Mutational analysis of an antibody Fv modelled against an acyl carrier protein

The starting design was an antibody Fv placed across a partly acidic, partly hydrophobic face of an acyl carrier protein from Paenibacillaceae. All structures and binding changes described here were predicted computationally, and none was measured at the bench.

Target sequence: MPEQWSKEQIEEKVKQLVHEQLRVEPADIRDDADFVDDYGADSLDLTELVISLEDEFSVRVPESEMKRLNSVGAVVGFLAEQQSK

Starting design: VH: QVQLVQSGAEVKKPGASVKVSCRASGYISDFRAISWVRQAPGQGLEWMGWINPVKGTTDYSQKLQGRVTMTTDTSTNTVYMELRTLQSDDTAVYYCARMLVLIDGVIFAFAMDVWGQGTTVTVSS VL: DVVMTQSPLSLPVTLGQPASISCRSSQSLLYSRGYYLLNWFQQGPGQSPRRLIYKASNRASGVPDRFSGSGSGTDFTLKISRVEAEDVGVYYCMQSTQLPLTFGGGTKVEIK

The two are predicted to dock like this:
């Protein structure tokens, strides 16, 4: 049975993972903030975030997408797109 | 809740080959490679190599280079390890284990967070 | 290759008492930004290994807080604050800074 997440559900879960994995307070989480430049994520932080996204949403995140997945908004957009495919 | 399920025990003669499978119940990922580790009876752990299950890229321990081949079948989420020209000192339990791999193939601290149940390979004449 | 040396090889302990296992590497295990790529695994009798500690001091999910890892550079320690019967088995350290991945020789923990 396919899982279908609303955009709001996706966004809520993504923000939760950013809070947990990048140690960013919920009040500081913005859709357009850059994980590296604004939150100080290193490559290990980003990889841990991506594998958490893969596990949580049951999707594969190709390595080629990593540079584009640099903000909450980008991640939410990617995940919403994966569900429509 | 990823599980790695390996194929069953094998008994082989010297000079033969063995091919052990490892099936992941979760997703195969660019950032999660599969390592193979073996343990001879009463001995410690020896890393054999790893495979990126999406790209099929591999690195093998130099000790086993030329005798080991690792492959993947992404349609079944399965990786394979084949060890050729078996000798009695290849008798061991063979494990697959999941690893974390960064961009550019760097191997990191999360290596081997999930292990298969092990496959006993016995090489006897 | 990075050589990993564990001590002791055998560690008989009394239930409820602490245990300490040492691991030394032939090279620094420092990764950029100040963490050490040193892992600890536990292998119970007849079982597959399981990960206890990663990045020298981080407990893996589901690992009791009586287990702790510490150390830096080339010297690392796994401590069990109060040994329980379920803690018997062989403990291995492993470095993941470079290939080949290399393990220590193991430390067998037994209840005496």
């Amino acid at each position: 049975m396919p899982e279908q997440w609303s955009k709001e559900q996706i966004e809520e879960k993504v923000k939760q993972l950013v809070h947990e994995q990048l140690r960013v307070e919920p009040a500081d989480i913005r859709d357009d903030a850059d994980f590296v430049d604004d939150y100080g994520a290193d490559s290990l932080d980003l990889t841990e975030l991506v594998i958490s996204l893969e596990d949580e949403f049951s999707v594969r995140v190709p390595e080629s997408e990593m540079k584009r997945l640099n903000s909450v908004g980008a991640v939410v957009g990617f995940l919403a797109e994966q569900q429509s495919k | 809740q990823v599980q790695l399920v390996q194929s069953g025990a094998e008994v082989k003669k010297p000079g033969a080959s063995v091919k052990v499978s490892c099936r992941a119940s979760g997703y195969i990922s660019d950032f999660r490679a599969i390592s193979w580790v073996r343990q001879a009876p009463g001995q410690g752990l020896e890393w054999m190599g790893w495979i990126n299950p999406v790209k099929g890229t591999t690195d093998y321990s130099q000790k086993l280079q030329g005798r080991v081949t690792m492959t993947t079948d992404t349609s079944t989420n399965t990786v394979y390890m084949e060890l050729r020209t078996l000798q009695s000192d290849d008798t061991a339990v063979y494990y697959c284990a999941r690893m974390l791999v960064l961009i550019d193939g760097v191997i990191f601290a999360f290596a081997m967070d999930v292990w298969g149940q092990g496959t006993t390979v016995t090489v006897s004449s | 290759d990075v050589v990993m040396t564990q001590s002791p090889l055998s560690l008989p302990v009394t239930l409820g008492q602490p245990a300490s296992i040492s691991c030394r590497s032939s090279q620094s295990l420092l990764y950029s930004r100040g963490y050490y790529l040193l892992n600890w695994f536990q292998q119970g009798p007849g079982q597959s290994p399981r990960r206890l500690i990663y990045k020298a001091s981080n407990r893996a999910s589901g690992v009791p807080d009586r287990f702790s890892g510490s150390g830096s550079g080339t010297d690392f320690t796994l401590k069990i604050s109060r040994v329980e019967a379920e803690d018997v088995g062989v403990y291995y350290c492993m470095q993941s800074t470079q290939l080949p991945l290399t393990f220590g020789g193991g430390t067998k923990v037994e209840i005496k």

Numbering is sequential along each chain; binder residues carry VH or VL, and unprefixed residues belong to the target. In CDR-H1, VH F31 lay against T47, V50, E63 and M66, while VH D30 and VH R32 formed salt bridges with R60 and D55, respectively. CDR-H3 covered the helix running from S43 to I51, and CDR-L1 met D42 and L44 at its beginning. VH K55 paired with E63, and VL K55 with E48. Each mutant was compared with the parent sequence, meaning the best design up to that point.

(1) VH Y27D lowered predicted affinity. The CDR-H1 tyrosine had only grazed E54, S58 and V59, yet the mutant could not be placed reliably on the target. Such light contacts explain little, although an added carboxylate near E54 may have been unfavorable.

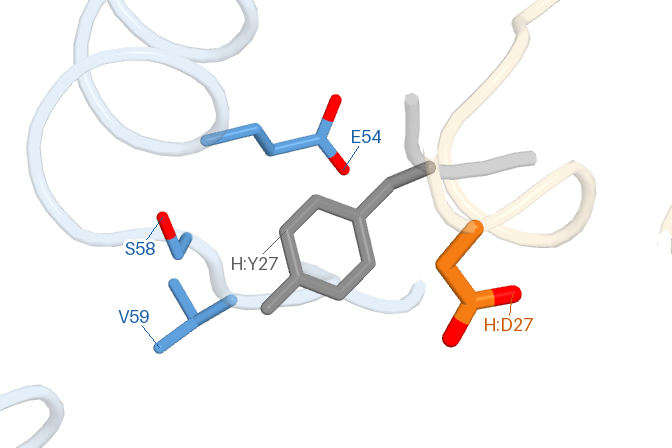
VH Y27D overlaid on the parent pose near E54, S58 and V59, with the old side chain gray, the new one orange and target residues blue. These views use one predicted model apiece and draw its polar contacts as dashes; some don't hold up in repeat predictions, and the text doesn't count them.

(2) VL R33H left predicted affinity essentially unchanged. The CDR-L1 arginine had rested against D42; histidine kept that contact and added a hydrogen bond, while VH L102 lost touch with S43. These changes may have offset one another, and the mutation was not retained.

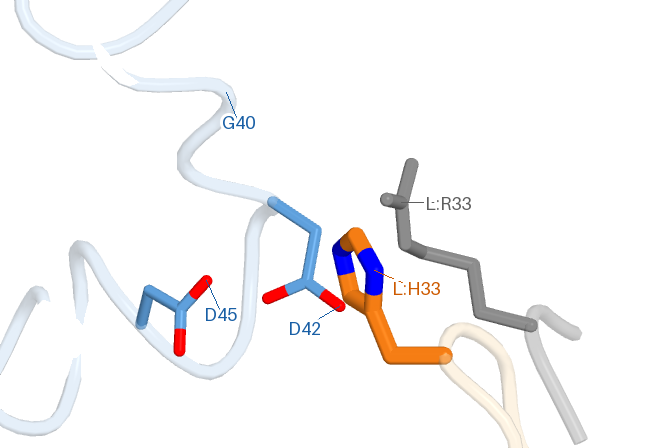
VL R33H with G40, D42 and D45.

(3) The mutant VH Y27P/D30F/R32K was predicted to bind more weakly. No dependable pose remained to compare with the parent, in which VH D30 had paired with R60 and VH R32 with D55. Phenylalanine cannot form a salt bridge, lysine has less reach than arginine, and proline may have distorted CDR-H1, but their effects could not be separated.

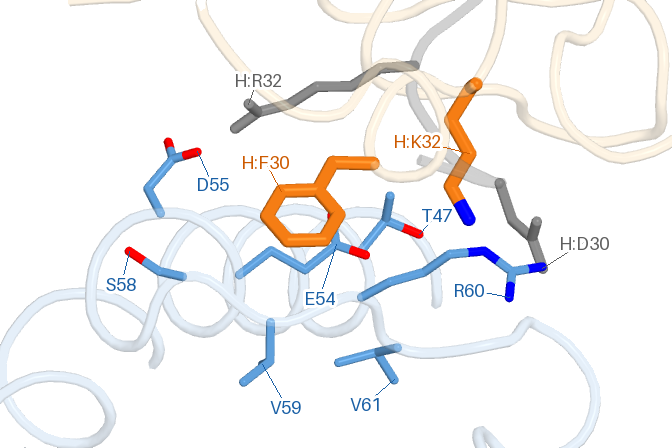
VH D30F and VH R32K overlaid on the parent pose near E54, D55 and R60.

(4) With VL Y35R, predicted affinity increased. The CDR-L1 tyrosine had hydrogen-bonded to D42 and lain against L44. Arginine preserved the L44 contact and formed salt bridges with both D42 and D45, suggesting that a long cationic side chain suited this acidic patch beside a leucine. Some neighboring contacts were lost, while VH D104 gained one with S43. This mutant became the parent sequence.

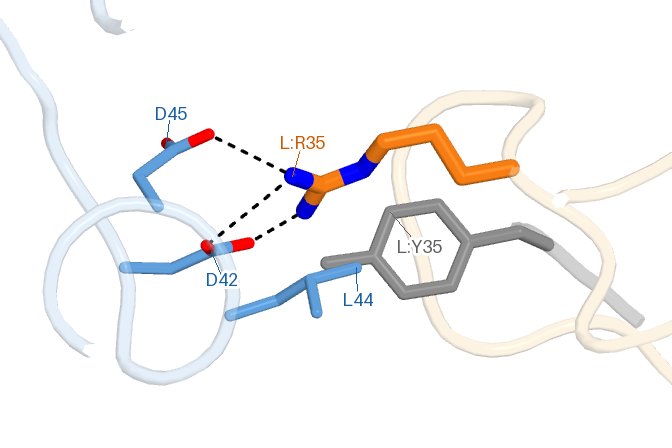
VL Y35R with D42, L44 and D45.

(5) VH L102R produced a large predicted loss. The CDR-H3 leucine had nestled against L44 and T47, whereas the arginine mutant had no well-defined binding mode. A bulky, charged group was probably ill-suited to this largely nonpolar spot, despite the acidic residues nearby.

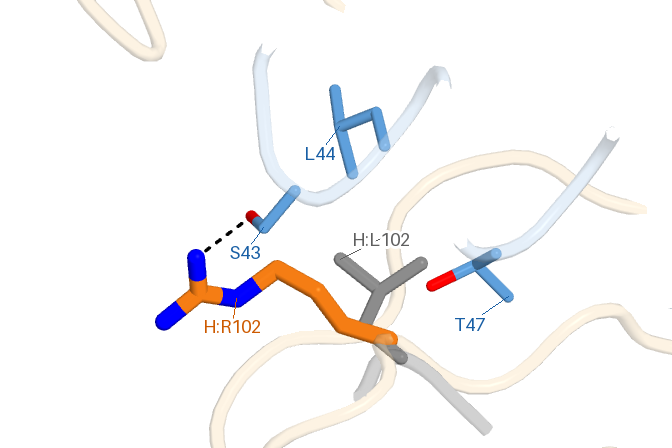
VH L102R with S43, L44 and T47.

(6) For VH S29A/F31M/F110Y, predicted affinity was lower. VH A29 exchanged the serine's hydrogen bond to E54 for a backbone bond to R60. VH M31 made no persistent contact where phenylalanine had covered V50, I51, E63 and M66. In CDR-H3, VH Y110 gained a hydrogen bond to E48 but left L44. Lost hydrophobic packing was a plausible cause, though no mutation was isolated.

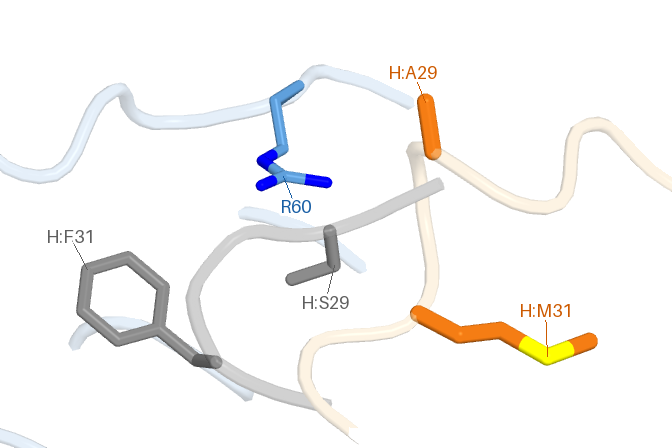
VH F31M and VH S29A near R60, with the parent binder overlaid on the new pose.

(7) Predicted affinity fell sharply with VL Y31G. This CDR-L1 tyrosine had both leaned on L44 and hydrogen-bonded to its backbone, and the glycine mutant could not be positioned with confidence. Removing the side chain presumably cost both interactions and may also have loosened the loop.

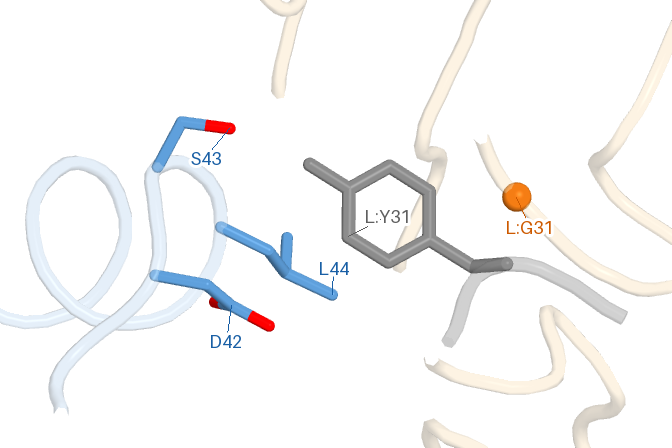
VL Y31G with D42, S43 and L44.

(8) VH F31L decreased predicted affinity. Leucine still reached V50, I51 and M66 but lost the phenylalanine's contact with E63, and a new salt bridge between VH R32 and E54 did not compensate. Hydrophobicity alone appeared insufficient at a site that a broad aromatic ring could fill more completely.

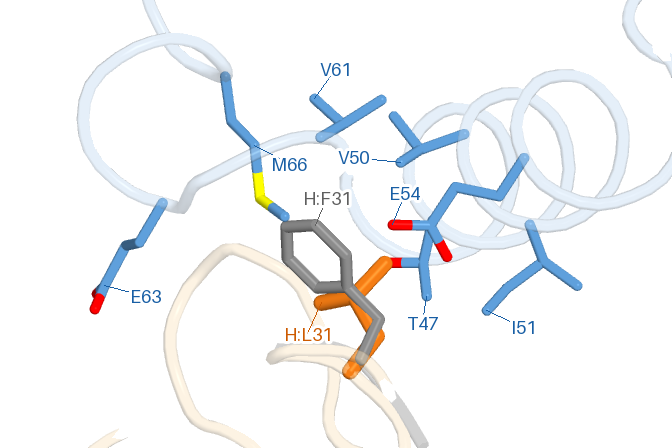
VH F31L with V50, I51, E63 and M66.

(9) VH D30Y resulted in a predicted loss. Aspartate had formed a salt bridge with R60, touched P62 and hydrogen-bonded to the E63 backbone; tyrosine merely rested on E63, which VH F31 no longer reached. The aspartate's polar interactions apparently outweighed any repulsion from the E63 carboxylate.

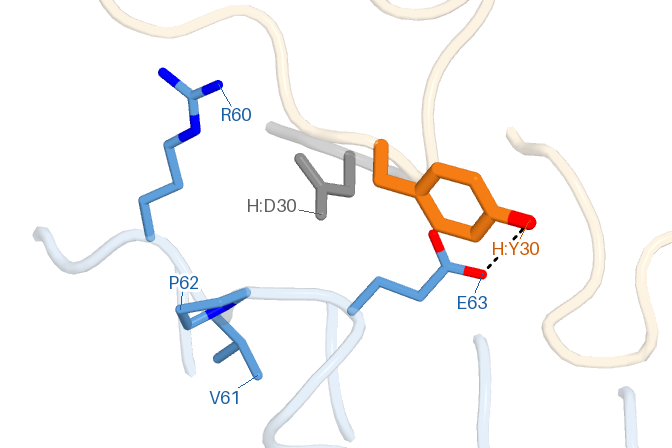
VH D30Y with R60, P62 and E63.

(10) Combining VH I103S/D104T with VL R33N gave far lower predicted affinity. In the parent, VH I103 had contacted S43, L46, T47 and M66, and VH D104 had hydrogen-bonded to S43. VL R33 had by then formed salt bridges with D42 and D45. The mutant's placement was uncertain, and the loss of hydrophobic bulk, of charge pairing or of both could have been responsible.

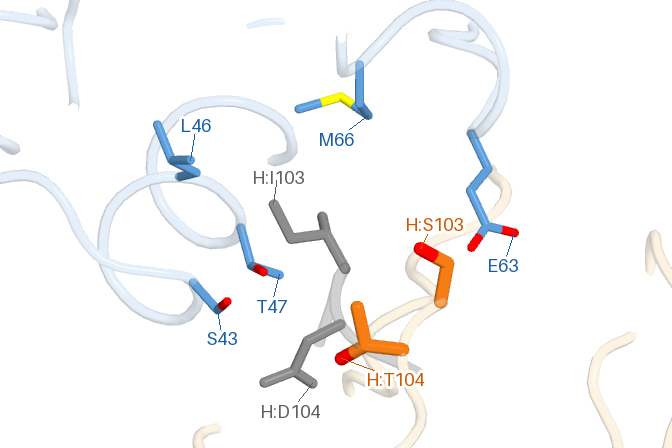
VH I103S and VH D104T overlaid on the parent pose near S43, L46, T47 and M66.

(11) VL Y31R was predicted to bind more weakly. Arginine hydrogen-bonded to S43 but reproduced neither the tyrosine's packing against L44 nor its bond to that residue's backbone. Together with the glycine mutant, this suggested that the position depended on covering L44, for which an extra positive charge was no substitute.

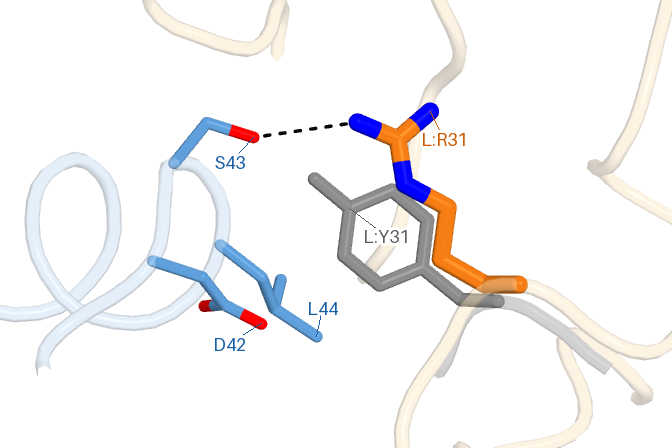
VL Y31R with D42, S43 and L44.

(12) With VH F31Y, predicted affinity stayed about the same. Tyrosine retained the packing on V50, I51 and M66, extended it to E54 and V61, and hydrogen-bonded to the backbone of V61, P62 and E63. The cost of burying a hydroxyl may have cancelled the benefit of those bonds. The ring again appeared to be what mattered, and the parent kept phenylalanine.

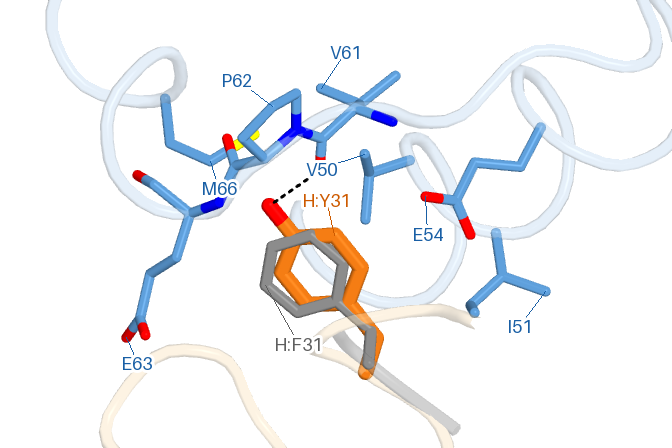
VH F31Y with V50, I51, V61, P62, E63 and M66.

(13) VH R32Y/M99G/F110H was predicted to bind more tightly. VH Y32 stayed against I51 while giving up the arginine's salt bridge with D55. VH H110 lay against E48, as phenylalanine had, and hydrogen-bonded to it, whereas VH position 99 made no lasting contact before or after. VH F31 also reached V61. The bond to E48 may have helped, but VH Y110 had made one in a mutant with lower predicted affinity, so no single mutation could be credited. All three entered the parent sequence.

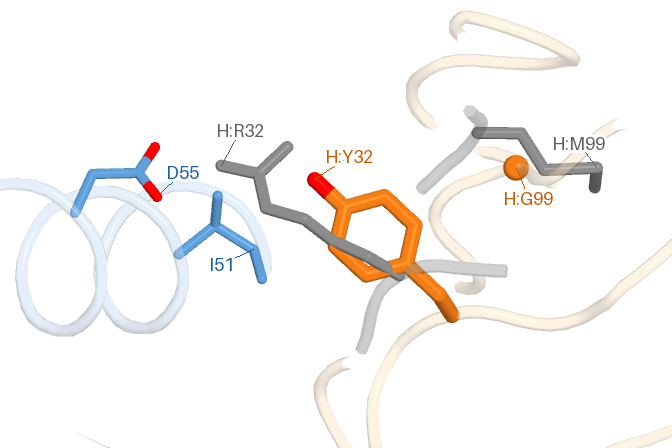
VH R32Y and VH M99G with I51 and D55.

(14) VL R33D caused a steep decrease in predicted affinity. Although close to the like-charged R23, the arginine had paired with D42 and D45; with aspartate, no credible pose emerged. Charge reversal probably turned attraction into repulsion. The neutral histidine tolerated earlier, in a different parent, would not have faced that penalty.

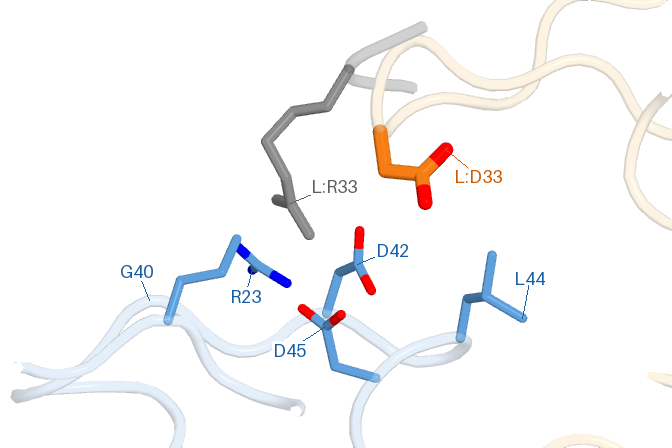
VL R33D overlaid on the parent pose near R23, D42 and D45.

(15) For VH L100N with VL S32D/R33H, predicted affinity was much lower. VH N100 kept the leucine's contact with T47 and hydrogen-bonded to E48 but lost I51, while VH I103 parted from T47 and VH H110 lost its bond to E48. VL D32 put a negative charge beside D42, to which serine had hydrogen-bonded, and VL H33 replaced the arginine's salt bridges with no stable contact. Poorer packing and poorer charge matching may both have contributed.

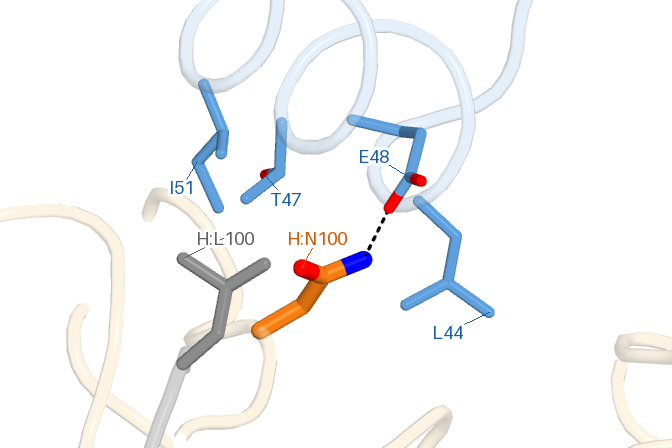
VH L100N with L44, T47, E48 and I51.

(16) VH A111G yielded a predicted gain. Neither alanine nor glycine at this CDR-H3 position touched the target consistently, and the only new contact was between VL R33 and R23. The contacts did not explain the result, although glycine may have let the loop settle differently. The mutation was retained.

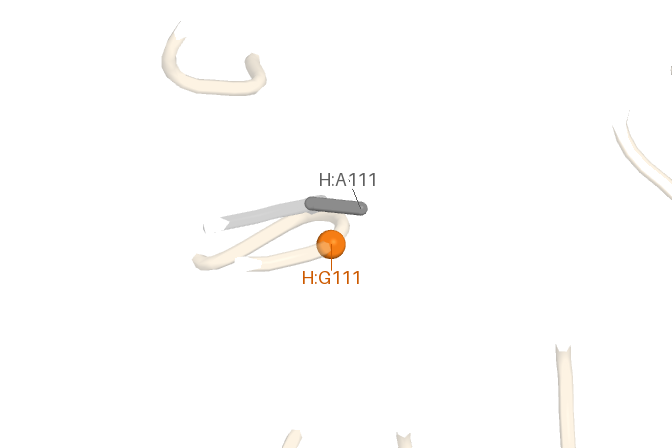
Close-up of VH A111G, with no target residue near enough to be drawn.

The best design overall carried VH R32Y/M99G/F110H/A111G and VL Y35R. Its predicted affinity was far higher than that of the starting design, although the modelled interface was only moderately confident.

Final design: VH: QVQLVQSGAEVKKPGASVKVSCRASGYISDFYAISWVRQAPGQGLEWMGWINPVKGTTDYSQKLQGRVTMTTDTSTNTVYMELRTLQSDDTAVYYCARGLVLIDGVIFAHGMDVWGQGTTVTVSS VL: DVVMTQSPLSLPVTLGQPASISCRSSQSLLYSRGRYLLNWFQQGPGQSPRRLIYKASNRASGVPDRFSGSGSGTDFTLKISRVEAEDVGVYYCMQSTQLPLTFGGGTKVEIK

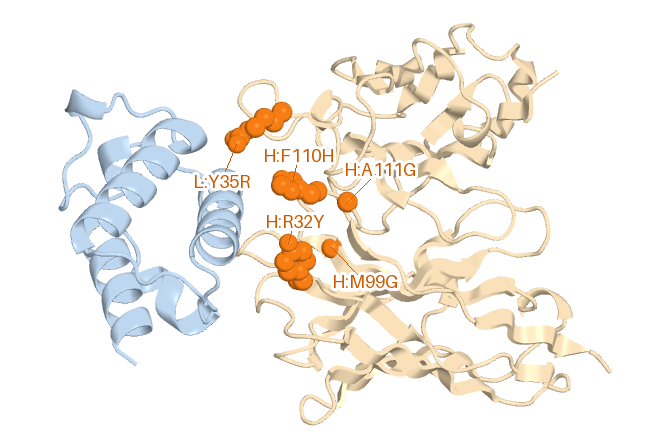
The final complex, with the target pale blue, the binder pale orange and side chains that differ from the start shown as orange spheres.

Overall, the predictions favored matched charges on either side of a hydrophobic center. At one end, D42 and D45 were best met by arginines at VL 33 and VL 35, with serine at VL 32 and tyrosine at VL 31 covering L44. The center favored phenylalanine or tyrosine at VH 31 against V50, I51 and M66, and leucine at VH 102 against L44. Aliphatic side chains at VH 100 and VH 103 also appeared suitable, though they were changed only in combinations. At the other end, R60 favored aspartate at VH 30, with tyrosine at VH 27 alongside. Histidine at VH 110 facing E48, tyrosine at VH 32 and glycine at VH 99 were supported only as a group, whereas glycine at VH 111 helped as a single mutation. The predictions argued against placing acidic residues near D42, D45 or E54, introducing arginine where a side chain covered L44 at VH 102 or VL 31, and removing the aromatic rings at VH 31 and VL 31.